# Fitting an antibody to a charged helical surface

A surface crowded with charged side chains poses an awkward chemical problem. Each charge is comfortable in water, and a binder that covers it must offer something in return. The site here, on a cell division protein from Campylobacteraceae, was mostly helical, with a basic patch beside a long acidic stretch and a few aromatic rings among the charges.

Target sequence: MNQNEINDLMYEVSVLLEAVLYFAGVDKKYLRKAAEVYVEMIDEALDDKDLKGVDEVIEVVKFLKADHPEFFKK

Starting antibody Fv: VH: QVQLQESGPGLVKPSQTLSLTCSFSGFSLDPDKLEFGWIRQPSGKGLEWLAHIRYRGVTIYNPSLKSRLTISKDTSKNQVSLKITSVTAADTAVYFCAHLKPSANYPDYWGQGTLVTVSS VL: DIQMTQSTSSLSASVGDRVTITCRASQSIYADLNWYQQKPGKAVKLLIYYAENLQSGVPSRFSGSGSGTDYTLTISSLQQEDFATYFCQQGLLGLITFGQGTKLEIK

Predicted structure:
């Protein structure tokens, strides 16, 4: 996989994360910021939890909603 | 109640290292998870972010000053420190310690500040 | 590096006035825009976080709005204690920068 293919894949992953956050209830104006915070809090959200696969993403989104309710639609 | 108290030398000679300490208390969160930063304000001027320290010790520095700055946190003493090497008159300012919520890049509680003057 | 510009350095107003302070970013900051109040001899106080969210303990006469590059702080009915200097701040990617400040003075 060359660097252009890696960059394209990373773009797709970042856009999919924003879409996940959107459908989880994040207000559209906060999508990019919420994605940044999601990435920064992964280690804290999953600390000492034995989660794998999609359950990791679900847990981080739950943690984000509890810790940053201001990003979410009222 | 949350408290932040800056302590510094008051006066520092040019070319020396400026050392600042902030004592913190009253937070309910595990000290390893607390995030703090340093901001300065020269007399009559705006605010300049210097550095902050994140969850479990990750450090972020103002890129224009990075080569001169060191931030550290000592959870056993409930202190966060800042060092600035090779100071000049341009480093004369009031220095503030501040708390940031985890994963947030905005200071939500500030100390009162401590004046540091760089003078021959 | 993201520059934050407060085009008005000083603003005169009377008690009871509606006051608007503006802040402009050199690029989109995705509502990562925070407002602070600074008074001589007092700790700097957070007013608004993430563009429009009122910090606990801050009076409801303060509000924030904006998106993209353009943001505003509004004081709906100015009180005597509101005469201070106001700063905006962005924190995108952990690289914190402040506006130059807007001093609000008694007319």
């Amino acid at each position: 996989m060359n660097q252009n293919e890696i960059n394209d894949l990373m773009y797709e992953v970042s856009v999919l994360l924003e879409a996940v956050l959107y459908f989880a209830g994040v207000d559209k104006k906060y999508l990019r910021k919420a994605a940044e915070v999601y990435v920064e809090m992964i280690d804290e959200a999953l600390d000492d939890k034995d989660l794998k696969g999609v359950d990791e993403v679900i847990e981080v989104v739950k943690f984000l909603k509890a810790d940053h309710p201001e990003f979410f639609k009222k | 109640q949350v408290q932040l108290q800056e302590s510094g030398p008051g006066l520092v000679k040019p070319s020396q290292t400026l050392s600042l300490t902030c004592s913190f208390s009253g937070f309910s969160l595990d000290p390893d998870k607390l995030e703090f930063g340093w901001i300065r304000q020269p007399s009559g001027k705006g605010l300049e972010w210097l550095a902050h320290i994140r969850y479990r010790g990750v450090t972020i520095y103002n890129p224009s000053l990075k080569s001169r700055l060191t931030i550290s946190k000592d959870t056993s003493k409930n202190q966060v420190s800042l060092k600035i090497t090779s100071v000049t008159a341009a480093d004369t300012a009031v220095y503030f310690c501040a708390h940031l919520k985890p994963s947030a890049n905005y200071p939500d509680y500030w100390g009162q500040g401590t004046l540091v003057t760089v003078s021959s | 590096d993201i520059q934050m510009t407060q085009s008005t350095s000083s603003l005169s107003a009377s008690v009871g006035d509606r006051v608007t302070i503006t802040c402009r970013a050199s690029q989109s900051i995705y509502a990562d825009l925070n407002w602070y109040q600074q008074k001589p001899g007092k700790a700097v106080k957070l007013l608004i976080y993430y563009a429009e969210n009122l910090q606990s303990g801050v009076p409801s006469r303060f509000s924030g709005s904006g998106s993209g590059t353009d943001y505003t702080l509004t004081i709906s009915s100015l009180q005597q204690e509101d005469f201070a200097t106001y700063f905006c701040q962005q924190g995108l990617l952990g690289l914190i920068t402040f506006g130059q400040g807007t001093k609000l003075e008694i007319k």

Structures and binding outcomes alike were computed, not measured. HC and LC mark the antibody's heavy and light chains, each numbered sequentially. Every round mutated the current lead, meaning the best design so far, and was judged against it.

## The HC CDR3 loop and the aromatic patch

Round 1 combined HC S103G/N105Y with LC N53H/L92I. LC Asn53 had hydrogen-bonded to target Tyr30 and rested against Glu70, while the other three residues only brushed the target. The combination was a predicted gain for binding and became the current lead.

HC Tyr105 now lay against target Glu40 and hydrogen-bonded to it. LC His53 kept the old contacts and added a bond to the Glu70 backbone, and the unchanged HC Lys101 reached target Asp67 and His68. The extra hydrogen bonds probably helped, though no mutation could take sole credit.

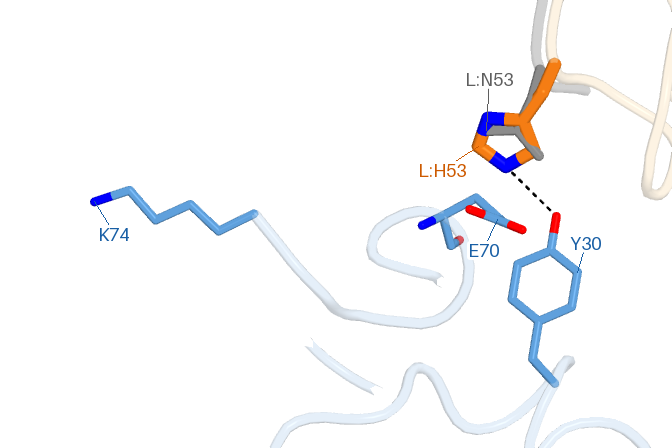
LC N53H near target Tyr30, Glu70 and Lys74, with the old side chain gray, the new one orange and target residues blue. Dashes in these pictures mark polar contacts in a single prediction; only those that persist from model to model count as bonds in the text.

Round 2 tried HC R54Y/Y106K with LC A31I/Y50E. HC Arg54 had touched target Glu40, HC Tyr106 had grazed Glu70, and LC Ala31 had met Tyr30. LC Tyr50 had nestled among target Tyr30, Lys33, Glu70 and Phe71. The computed verdict was a large loss. No reliable complex emerged, perhaps partly because a well-packed ring had become a carboxylate near target Glu70.

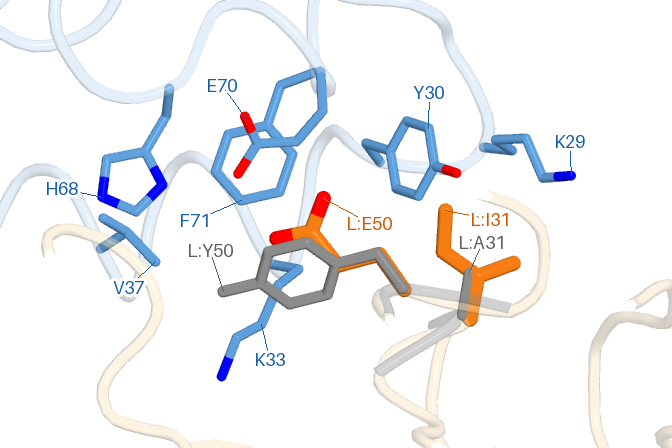
LC A31I/Y50E, overlaid on the earlier pose, near target Tyr30, Lys33, Glu70 and Phe71.

Round 3 paired LC Y50R, at that same ring, with HC P102L, where proline had contacted target Glu44 and made a backbone hydrogen bond with His68. The variant was predicted to be strongly affinity-lowering, and it could not be placed with confidence. Both charges had now fared poorly at LC position 50, suggesting a need for aromatic packing, although neither was tested alone.

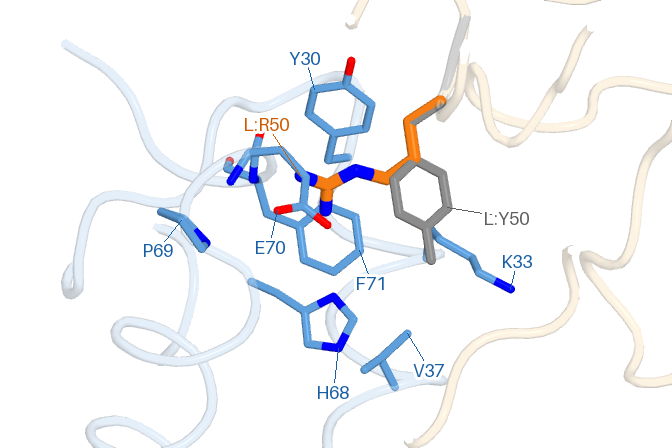
LC Y50R, overlaid on the earlier pose, among target Tyr30, Lys33, Glu70 and Phe71.

## The acidic stretch and the basic patch

Round 4 made HC Y55N and LC G91E. HC Tyr55 had spanned target Asp43, Glu44 and Asp47, hydrogen-bonding to the last, while LC Gly91 had skimmed Lys33 and Glu36. This binder was expected to stick far worse than the current lead.

HC Asn55 scarcely reached Glu44, and HC Lys101 lost its hold on Asp67 and His68. LC Glu91 formed a salt bridge with target Lys33 but sat near Glu36. Lost packing and charge repulsion plausibly outweighed the new bridge.

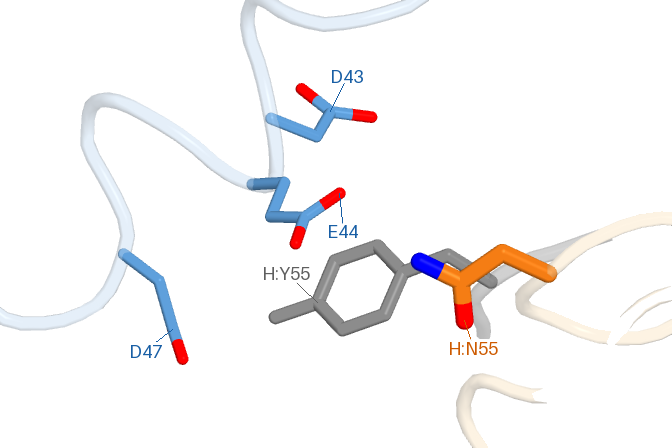
HC Y55N beside target Asp43, Glu44 and Asp47.

Round 5 introduced HC Y105L/Y106S and LC A31Y/D32I. The HC tyrosines had bonded to target Glu40 and grazed Glu70, respectively. LC Ala31 had touched target Tyr30, and LC Asp32 had formed a salt bridge with Lys33, close to Glu36. The modelled grip was far looser than before. There was no dependable pose to inspect, but replacing two polar partners of target charges with hydrocarbon was a likely cost.

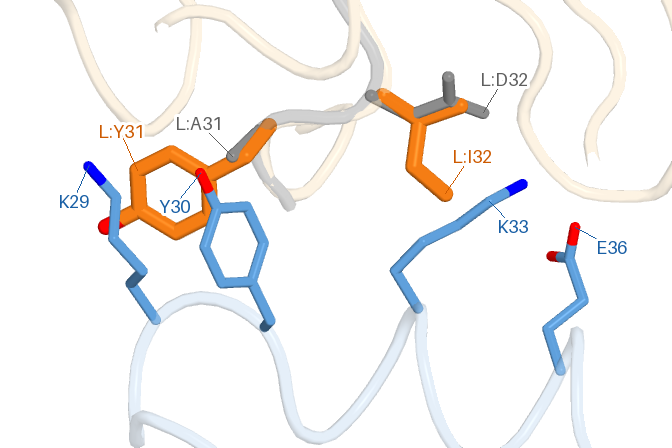
LC A31Y/D32I, overlaid on the earlier pose, near target Lys29, Tyr30, Lys33 and Glu36.

Round 6 brought HC P102S and LC A31M, changing the proline against target Glu44 and the alanine against target Tyr30. Predicted engagement intensified, and this variant became the current lead.

HC Ser102 hydrogen-bonded to Glu44 and kept the backbone bond with His68, while LC Met31 reached target Lys29 as well as Tyr30. A small hydroxyl suits a carboxylate, and flexible methionine can lie along a lysine's carbon chain. Either or both may have helped.

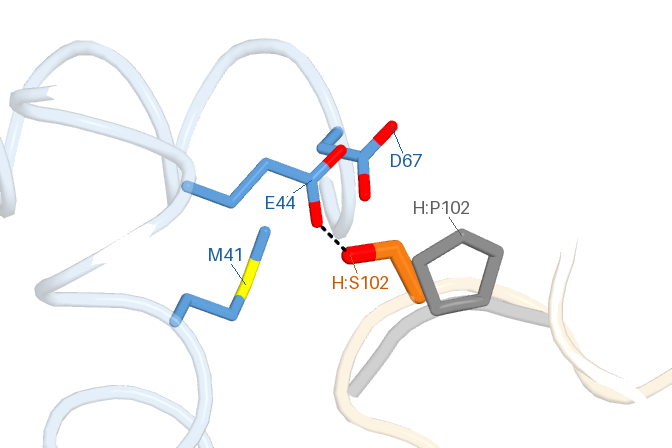
HC P102S near target Met41, Glu44 and Asp67.

## Rings and polar contacts across both chains

Round 7 tested HC Y55W/Y105W with LC Y49V/Y50P. The HC tyrosines had hydrogen-bonded to target Asp47 and Glu40, and both LC tyrosines had leaned on Glu70, with LC Tyr50 also covering the aromatic patch. The set was a large predicted loss for binding.

The tryptophans kept the packing but lost both hydrogen bonds. LC Val49 hardly reached Glu70, and LC Pro50 lost Lys33. New contacts elsewhere, including a salt bridge from HC Lys101 to target Asp67, apparently could not compensate.

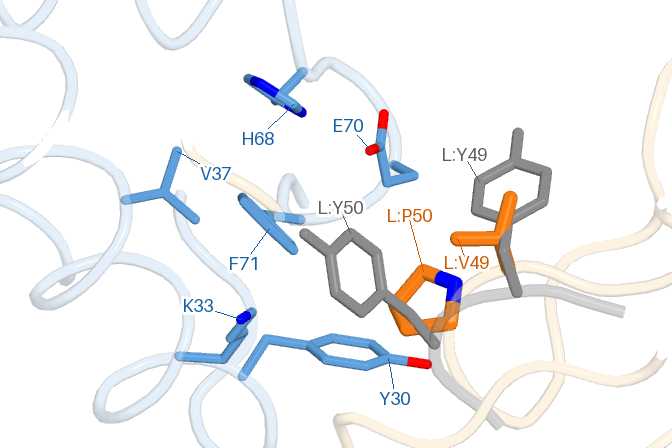
LC Y49V/Y50P near target Tyr30, Lys33, Glu70 and Phe71.

Round 8 combined HC E35A/K101Y/S102Q with LC L93Q. HC Glu35 had sat near the like-charged target Glu44, to which HC Ser102 bonded. HC Lys101 had touched Asp67 and His68 and paired with Glu70, and LC Leu93 had rested on Glu36. The computed verdict was a heavy loss.

The like-charge pairing disappeared, but so did the Glu70 salt bridge, the Glu44 hydrogen bond, the Glu36 packing and the bond from HC Tyr105 to Glu40. Together, these probably cost more than any relief gained.

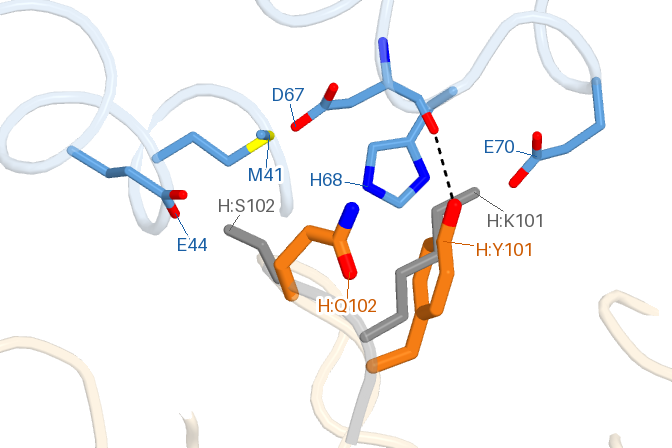
HC K101Y/S102Q near target Glu44, Asp67, His68 and Glu70.

Round 9 made LC M31A/D32T, replacing the methionine against target Lys29 and Tyr30 and the aspartate paired with Lys33. The prediction classed it as sharply affinity-lowering, with no trustworthy pose. Earlier leads had docked with LC Ala31, so suspicion fell mainly on removing the aspartate's charge.

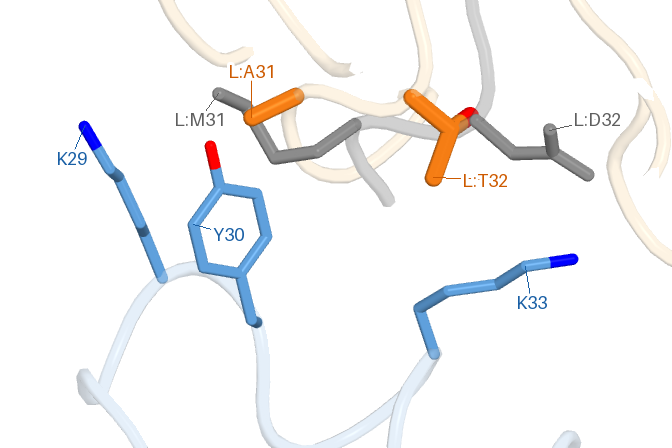
LC M31A/D32T beside target Lys29, Tyr30 and Lys33.

Round 10 tried HC Y55P/S102D with LC D32N/Y50L. Both HC residues had contacted target Glu44, and both LC residues Lys33, among other partners. The binder was predicted to stick much worse than the current lead. Its placement was uncertain, but removing two rings and a salt bridge while adding an acid near Glu44 offered several possible causes.

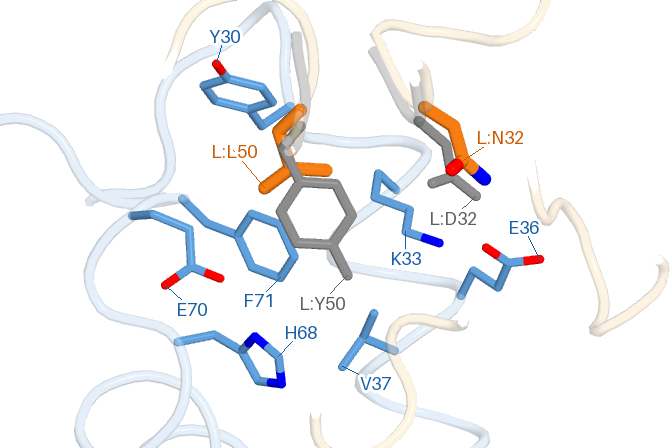
LC D32N/Y50L near target Tyr30, Lys33, Glu36 and Phe71.

Round 11 joined HC G103E to LC Y30D/M31F/Y50E. HC Gly103 had lightly touched target Val37, Glu40, Met41 and His68. LC Tyr30 had packed and hydrogen-bonded with target Arg32, while LC Met31 and Tyr50 had met the target's own Tyr30. The computed grip was much looser than before, and no convincing complex formed. Three added acids may have suited this largely acidic site poorly, especially at the expense of two tyrosines.

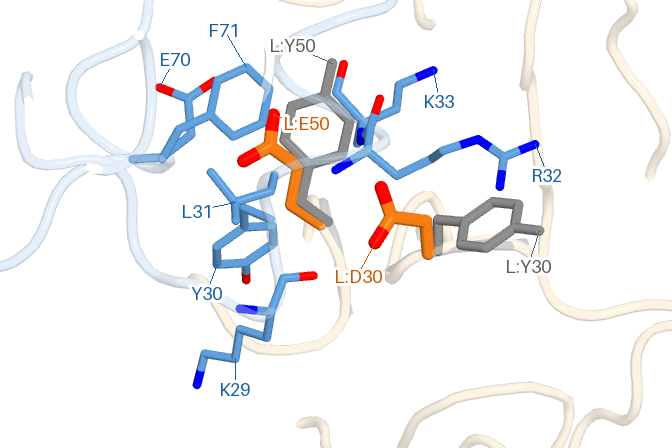
LC Y30D/Y50E, overlaid on the earlier pose, near target Tyr30, Arg32, Lys33 and Glu70.

## The flanks of the interface

Round 12 made HC Y55F/G57D. HC Tyr55 had covered target Asp43, Glu44 and Asp47, whereas HC Gly57 had no lasting contact. Predicted engagement persisted about unchanged, and the current lead stayed. HC Phe55 kept the packing without the Asp47 hydrogen bond, and HC Asp57 made no steady contact, suggesting that the ring mattered more than its hydroxyl.

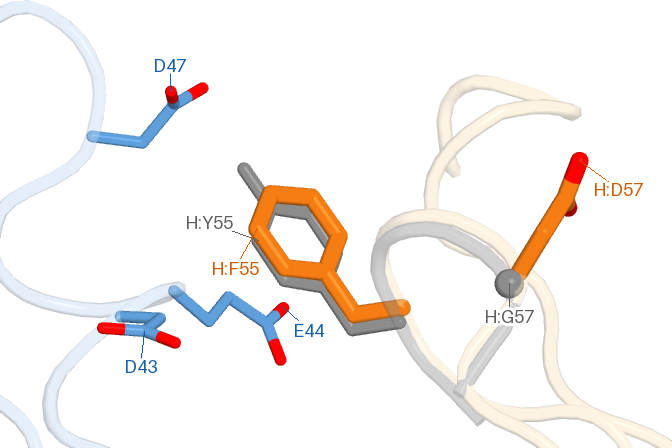
HC Y55F/G57D near target Asp43, Glu44 and Asp47.

Round 13 combined HC Y55N/G103K with LC M31Y/E52D. Along the acidic stretch, HC Tyr55 had packed closely and HC Gly103 lightly. Both LC residues had contacted target Lys29 and Tyr30. The combination was a large modelled loss for binding.

The LC replacements kept those contacts. HC Lys103 formed a salt bridge with target Glu44 and HC Asn55 hydrogen-bonded to it, but HC Ser102 lost its own bond there. As in round 4, a new salt bridge seemed a poor trade for the ring's packing.

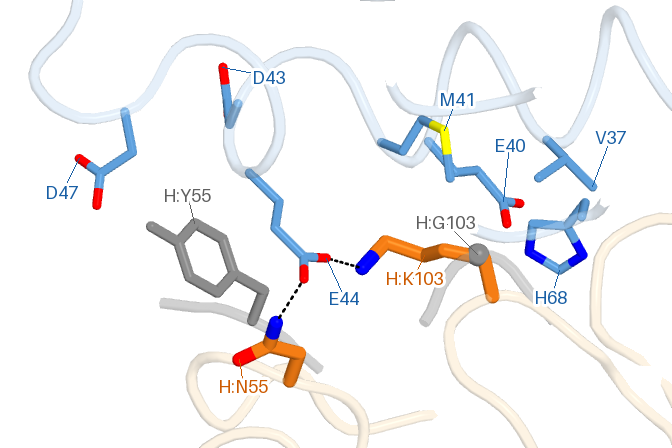
HC Y55N/G103K near target Glu40, Met41, Glu44 and Asp47.

Round 14 tested LC Y30T/M31G, changing the tyrosine on target Arg32 and the methionine on target Lys29 and Tyr30. The predicted verdict was a steep loss. LC Thr30 still touched Arg32 but made no hydrogen bond, and LC Gly31 only grazed target Tyr30. The smaller residues probably lacked the reach to cover this flank.

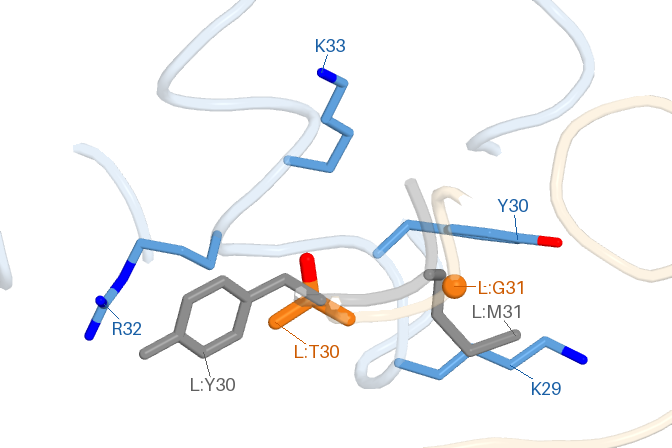
LC Y30T/M31G beside target Lys29, Tyr30, Arg32 and Lys33.

Round 15 paired HC L29S with LC L95R, at two leucines without steady target contacts. The variant was computed to be roughly affinity-preserving and was not carried forward. Neither new residue engaged the target, which likely explained the indifference.

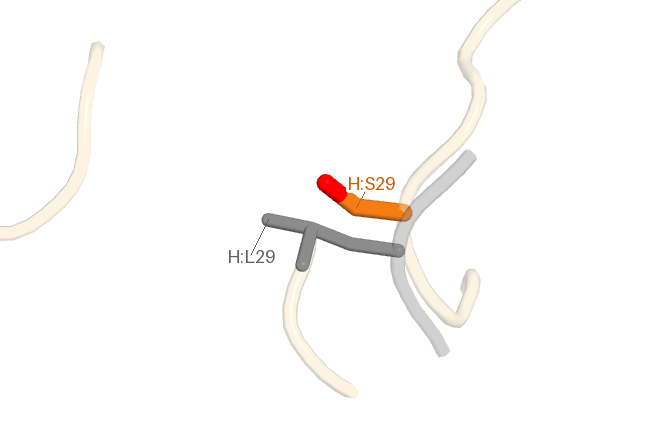
HC L29S, with no target residue close enough to be drawn.

## The interface as a whole

The best design came from round 6 and carried HC P102S/S103G/N105Y with LC A31M/N53H/L92I. It was predicted to bind far better than the starting antibody, though confidence in its modelled interface was only moderate.

Final sequence: VH: QVQLQESGPGLVKPSQTLSLTCSFSGFSLDPDKLEFGWIRQPSGKGLEWLAHIRYRGVTIYNPSLKSRLTISKDTSKNQVSLKITSVTAADTAVYFCAHLKSGAYYPDYWGQGTLVTVSS VL: DIQMTQSTSSLSASVGDRVTITCRASQSIYMDLNWYQQKPGKAVKLLIYYAEHLQSGVPSRFSGSGSGTDYTLTISSLQQEDFATYFCQQGILGLITFGQGTKLEIK

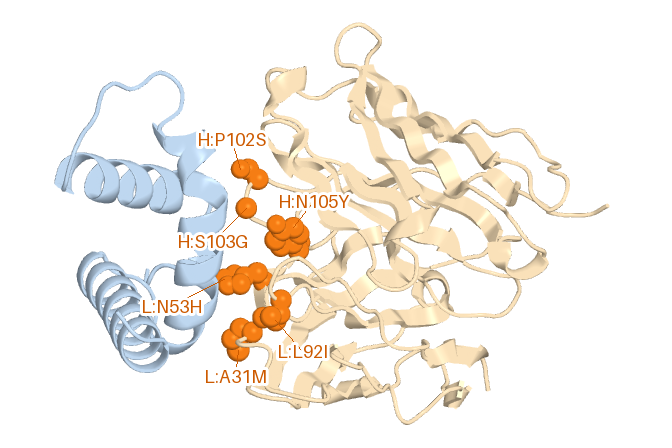
The final complex, with the target pale blue, the binder pale orange and side chains that differ from the start as orange spheres.

Along the target's acidic residues, the predictions favored a ring at HC position 55, either tyrosine or phenylalanine, and hydrogen-bond donors at HC Ser102 and Tyr105, alongside a small HC Gly103. HC Arg56 and Lys101 supplied positive partners for target Asp47 and Glu70.

On the basic and aromatic side, they favored LC Tyr50 for broad packing, LC Tyr30 against target Arg32, a long, flexible LC Met31 and a hydrogen-bonding LC His53. The acids LC Asp32 and Glu52 paired with target Lys33 and Lys29.

Because mutations always came in groups, these preferences remained inferences. The designs that fared best in prediction avoided shrinking the contact rings, charging LC position 50, neutralizing LC Asp32 or crowding new acids against the target's own.